# Editing a minibinder against an NTF2 fold immunity protein

The target is an NTF2 fold immunity protein domain-containing protein from Enterobacterales.

Target sequence: MNQSVAMSNESPEILVRQFQQDYMEWNDYAFSLMGSKPDEYTELADKAWRRLLTKYTLPDFVGEPIAFGSESSHDPKKEKILSVVKSTNNITVVTTQYIVPDGYSPIYEYYLIFQDGRWYLTQVYFVDEGQLYPGL

Starting binder sequence: MKLTFYVSPENKVKVKNEPSEKEEEIAKLYAELLKYNPAAFIKSKDIKPEVKVNRDGSMIITIDVK

The structures and binding outcomes described here are all predictions, with no experimental measurements behind them.

## Contacts around target F126 and G135

Step 1, K14E/I60L, is expected to leave affinity essentially unchanged. Binder K14, on strand 2, forms a salt bridge with target E129, whereas E14 places a negative charge beside target D128 and E129. On strand 4, L60 keeps the contact of I60 with target F126 and adds Y104 and P106. Broader packing may offset the charge repulsion. The starting design remains the parent sequence.

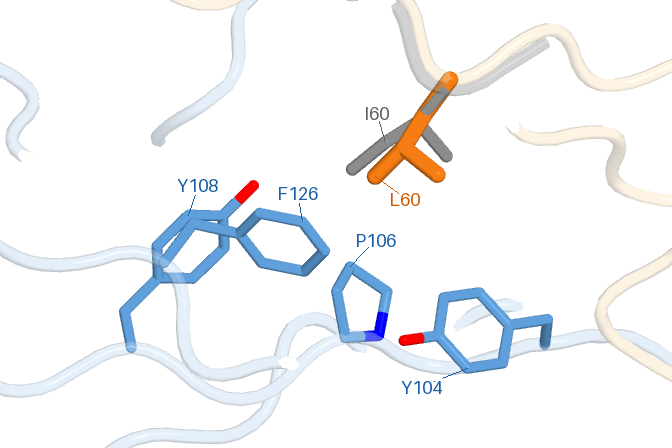
Binder edit I60L, with the old side chain in gray, the new one in orange, and target Y104, P106, Y108 and F126 in blue. In every panel, a dashed line is a polar contact in that particular model; some don't hold up in repeat predictions, and the text doesn't count them.

In step 2, R55T gives a better predicted binder and becomes the parent sequence. The loop arginine lies against target W49, E64, P134 and G135 and hydrogen bonds to the backbone of A67 and G135. Threonine still packs against E64 and G135 but bonds to the P134 backbone instead, suggesting that a compact polar group suits this site. Elsewhere, binder K2 gains contact with target V100, and binder Y6 loses target F126.

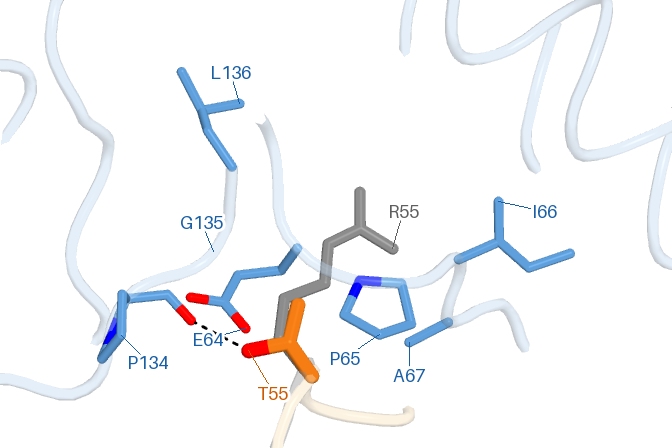
Binder edit R55T beside target E64, A67, P134 and G135.

## Strand 3 and the target loop around E71

Step 3, K52R, is computed to be strongly unfavorable. In the parent sequence, K52 sits against target E71, S72, S73 and Y98. The arginine variant cannot be placed reliably on the target, so its contacts are unknown. Since the charge is preserved, the bulkier guanidinium group may be the difficulty.

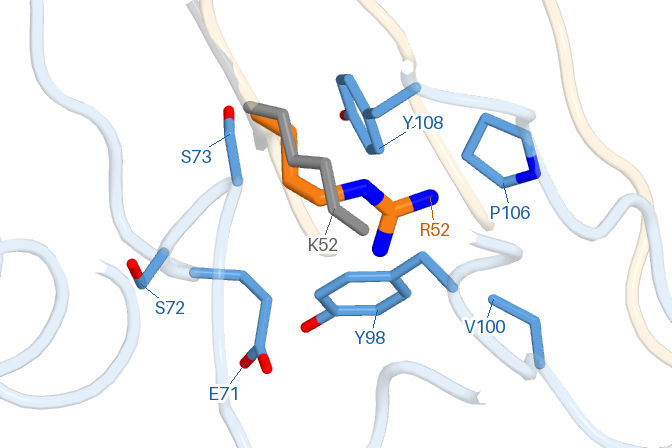
The K52R variant overlaid on the parent pose, with target E71, S72, S73 and Y98.

K52Q, in step 4, is expected to reduce affinity sharply. Glutamine still touches target E71 and S73 and hydrogen bonds to the S72 backbone, but it gives up the Y98 contact and the positive charge near E71. These losses plausibly outweigh gains elsewhere, including a hydrogen bond from binder T4 to the backbone of target Y104. K52 is retained.

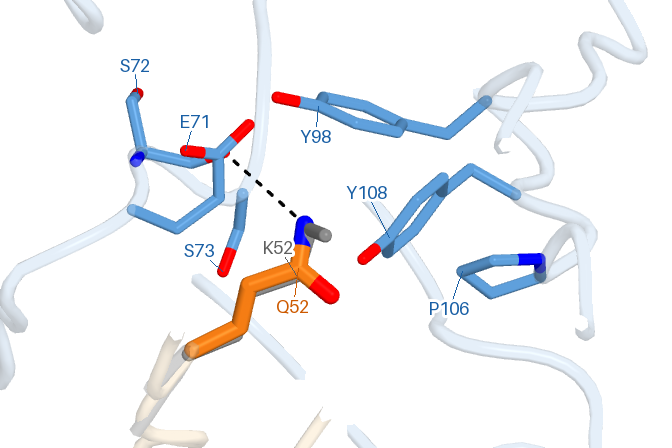
Binder edit K52Q with target E71, S72, S73 and Y98.

Step 5, E50F, is computed to be about neutral and is not carried forward. Binder E50 rests against target E71 despite their like charges, while F50 lies on the nonpolar target residues A67 and F68. The binder also adopts a different pose, so the result says little about simply removing the repulsion.

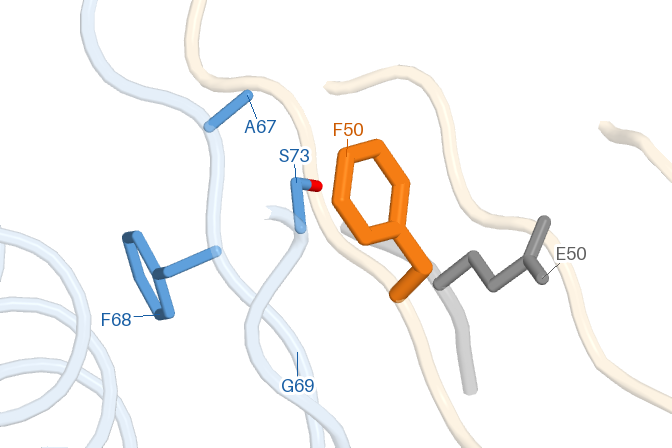
E50F near target A67, F68, G69 and S73, with the parent binder overlaid on the new pose.

Step 6, K2G/E50V, yields a much poorer predicted binder and is discarded. In the parent sequence, K2 touches target V100 and pairs its backbone with that of target D102, while binder E50 meets target E71. No dependable pose emerges for the variant. Glycine could loosen strand 1, but its effect cannot be separated from that of the valine.

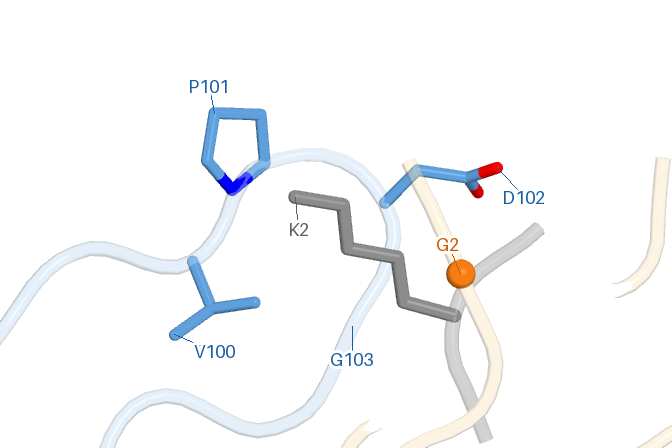
K2G near target V100, P101, D102 and G103, with the variant overlaid on the parent pose.

In step 7, K52M/V53A is expected to reduce affinity greatly. M52 retains the lysine's contacts with target E71, S73 and Y98 but lacks its charge and its S72 contact. Binder A53 touches target A67 and F68, as valine does, and adds a backbone hydrogen bond to S73. The missing charge, the smaller nonpolar surface at position 53, or both could be responsible. Neither edit is kept.

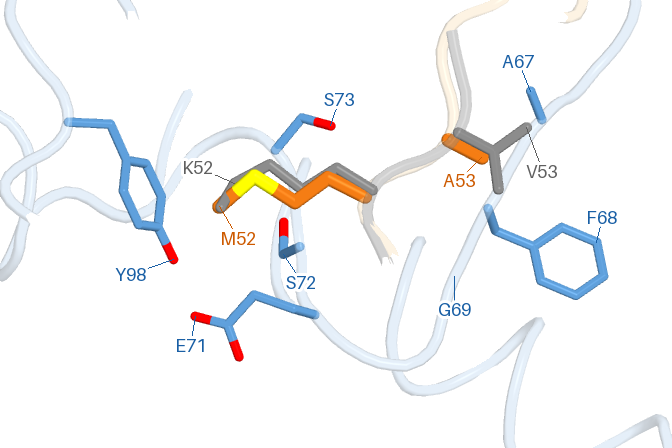
Binder edits K52M/V53A with target A67, F68, E71, S73 and Y98.

## The binder's N terminus and residues 17, 54 and 55

M1N/N17L, in step 8, is computed to be highly unfavorable and is dropped. The backbone of binder M1 hydrogen bonds to target D102, and binder N17 leans on target Y104. Neither replacement holds a consistent target contact, and the pose changes. One or both original residues may help position the binder along this target loop.

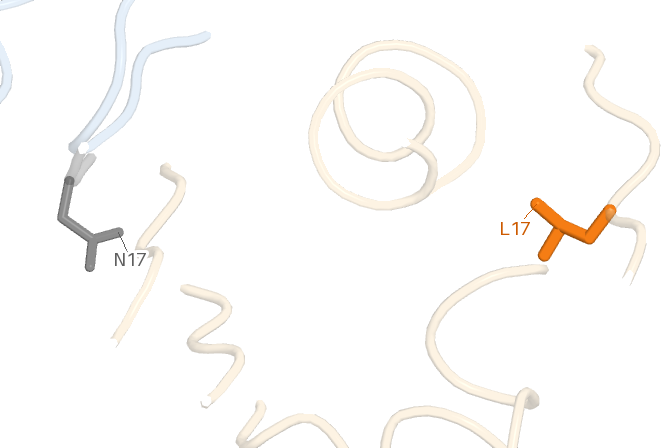
N17L, with the parent binder overlaid on the new pose and no target residue near enough to draw.

Step 9, N54S, produces a far poorer predicted binder, so asparagine stays. Binder N54, on strand 3, only grazes target A67 and F126, yet the serine variant has no well-defined placement. Such marginal contacts do not explain a loss of this size.

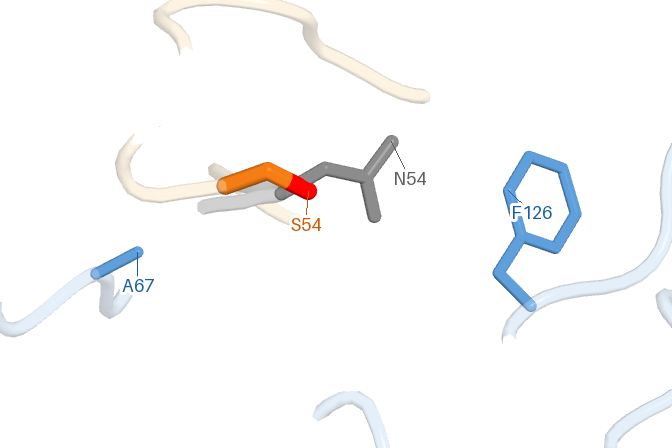
The N54S variant overlaid on the parent pose, with target A67 and F126.

Step 10, M1E/N54Y, is expected to reduce affinity severely and is not adopted. The modelled complex is too uncertain to show what becomes of the M1 bond to target D102 or the light contacts of N54. Glutamate might be repelled by D102, and tyrosine might crowd target A67 and F126. Since the small serine also fares badly at position 54, bulk alone is an incomplete explanation.

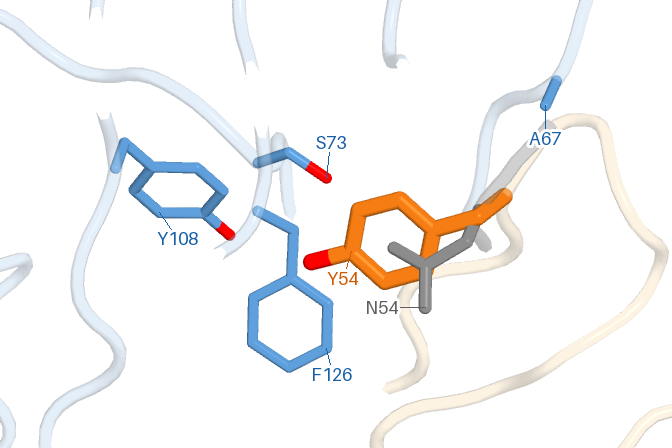
N54Y near target A67, S73, Y108 and F126, with the variant overlaid on the parent pose.

In step 11, T55K is computed to be unfavorable. Lysine reaches more of the target than threonine, adding packing against W49, P134 and L136, but its hydrogen bond goes to the backbone of P65 instead of P134. Both lysine and arginine trail threonine here, which suggests that a short side chain bonded to P134 is worth more than the wider reach of a flexible cation. T55 remains.

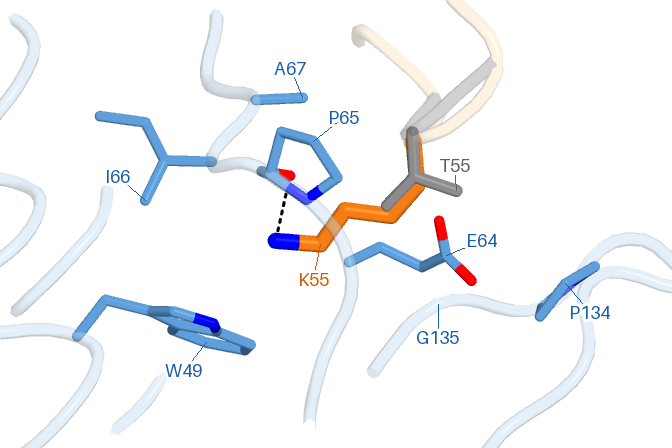
Binder edit T55K with target W49, E64, P65, P134 and G135.

## The binder sheet, from target E71 to Y133

Step 12, E50K/I60L, is expected to enhance affinity, and both edits enter the parent sequence. Binder K50 keeps the contact with target E71 while removing the like-charge pairing, and binder K52 gains a salt bridge to E71. L60 again extends the packing from target F126 to Y104 and P106. Charge complementarity and nonpolar coverage may both contribute, as neither edit is tested alone.

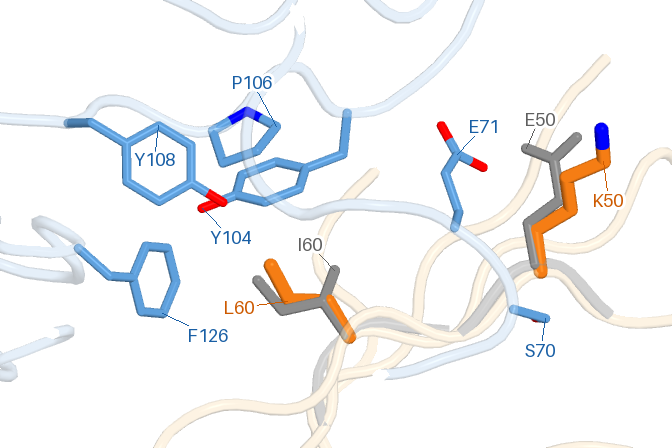
Binder edits E50K/I60L with target S70, E71, Y104, P106 and F126.

With S8T/N37D, step 13 gives a much poorer predicted binder and is set aside. Neither position engages the target consistently, before or after the change. Binder Y6 even regains target F126, and binder K14 adds a salt bridge to target D128. The contacts do not account for this result.

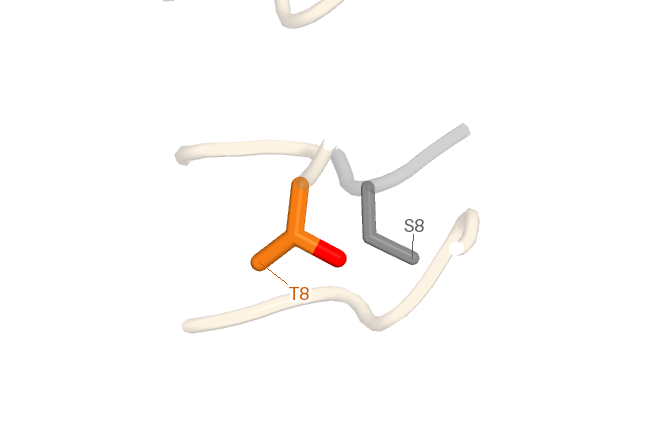
Binder edit S8T, with no target residue near enough to draw.

Step 14 applies K52R to the updated parent sequence, where it is computed to be strongly unfavorable. Arginine reproduces the lysine's packing against target E71, S72, S73 and Y98, as well as its salt bridge to E71. Matching partners leave the loss unexplained, although the site may prefer the slimmer shape of lysine, which is kept.

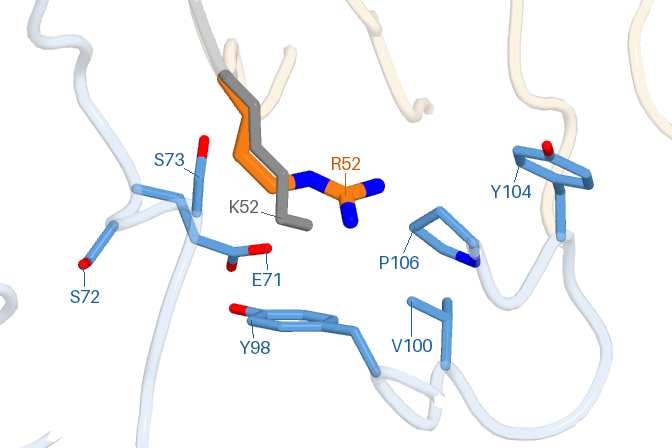
Binder edit K52R with target E71, S72, S73, Y98 and V100.

K52R/V65I, in step 15, is expected to reduce affinity by a wide margin. R52 has the same target partners as K52, and binder position 65, on strand 4, makes no lasting target contact with either side chain. K52R alone suffices for a large predicted loss, and V65I does not rescue it. The parent sequence is unchanged.

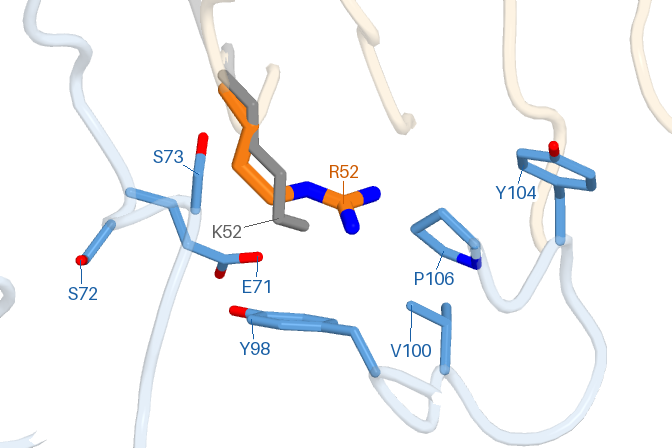
K52R in the K52R/V65I variant, with target E71, S72, S73 and Y98.

Step 16, Y6F/S8T, gives a better predicted binder, and both edits are kept. Y6 has no persistent target contact in the parent sequence, whereas F6 settles against target F126, D128 and Y133. Position 8 still has no stable partner. Binder P9 also gains contact with target Y133, binder K14 a salt bridge to target D128, and binder V53 a backbone hydrogen bond to target S73. Removing the hydroxyl may let the ring fit this largely aromatic patch, but a contribution from S8T cannot be excluded.

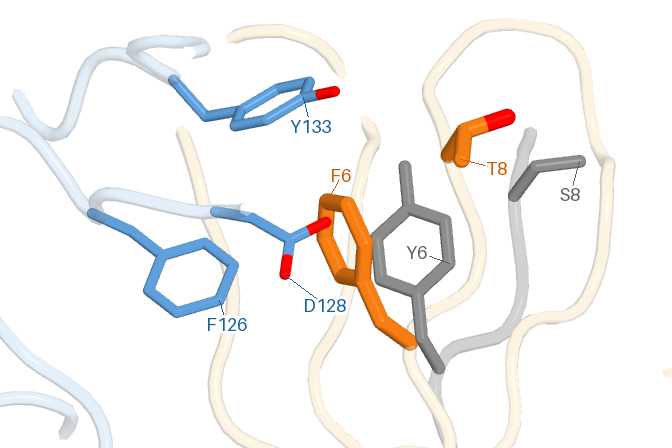
Binder edits Y6F/S8T with target F126, D128 and Y133.

## The interface as a whole

The best design carries Y6F/S8T/E50K/R55T/I60L. It is a far better predicted binder than the starting design, and its interface is modelled with confidence.

Final binder sequence: MKLTFFVTPENKVKVKNEPSEKEEEIAKLYAELLKYNPAAFIKSKDIKPKVKVNTDGSMLITIDVK

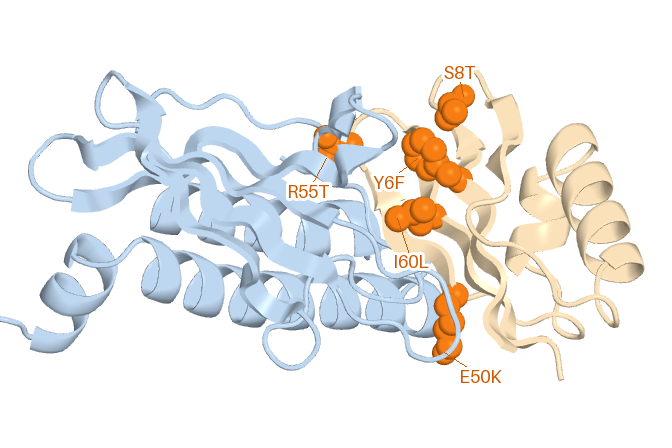
The whole final complex, with the target in pale blue, the binder in pale orange and side chains that differ from the start as orange spheres.

The predictions favor a binder whose strand 3 follows the target loop from A67 to S73. Binder V51 supplies backbone hydrogen bonds to target S70 and E71, and nonpolar binder V53 covers target A67 and F68. Lysine at position 52 is the clearest side-chain preference, and a lysine at position 50, also facing E71, is favored in combination with L60. At position 55, a short hydrogen-bonding threonine suits the target backbone around P134 to L136.

Across the sheet, the favored design places hydrophobic F6 against target F126 and Y133, and L60 against target P106 and F126. Binder K14 and K16 complement the acidic target pair D128 and E129. Binder T4, K16 and N17 pack around target Y104, and the backbone of binder K2 pairs with target D102.

The predictions argue against arginine or glutamine at position 52, long cationic side chains at 55, and serine in place of N54. K2G/E50V, K52M/V53A, M1N/N17L, M1E/N54Y and S8T/N37D are also best avoided, though that evidence applies only to the pairs. Overall, the models favor lysines beside the target's acidic loop residues, nonpolar side chains on its aromatic patch, and a compact polar residue beside P134.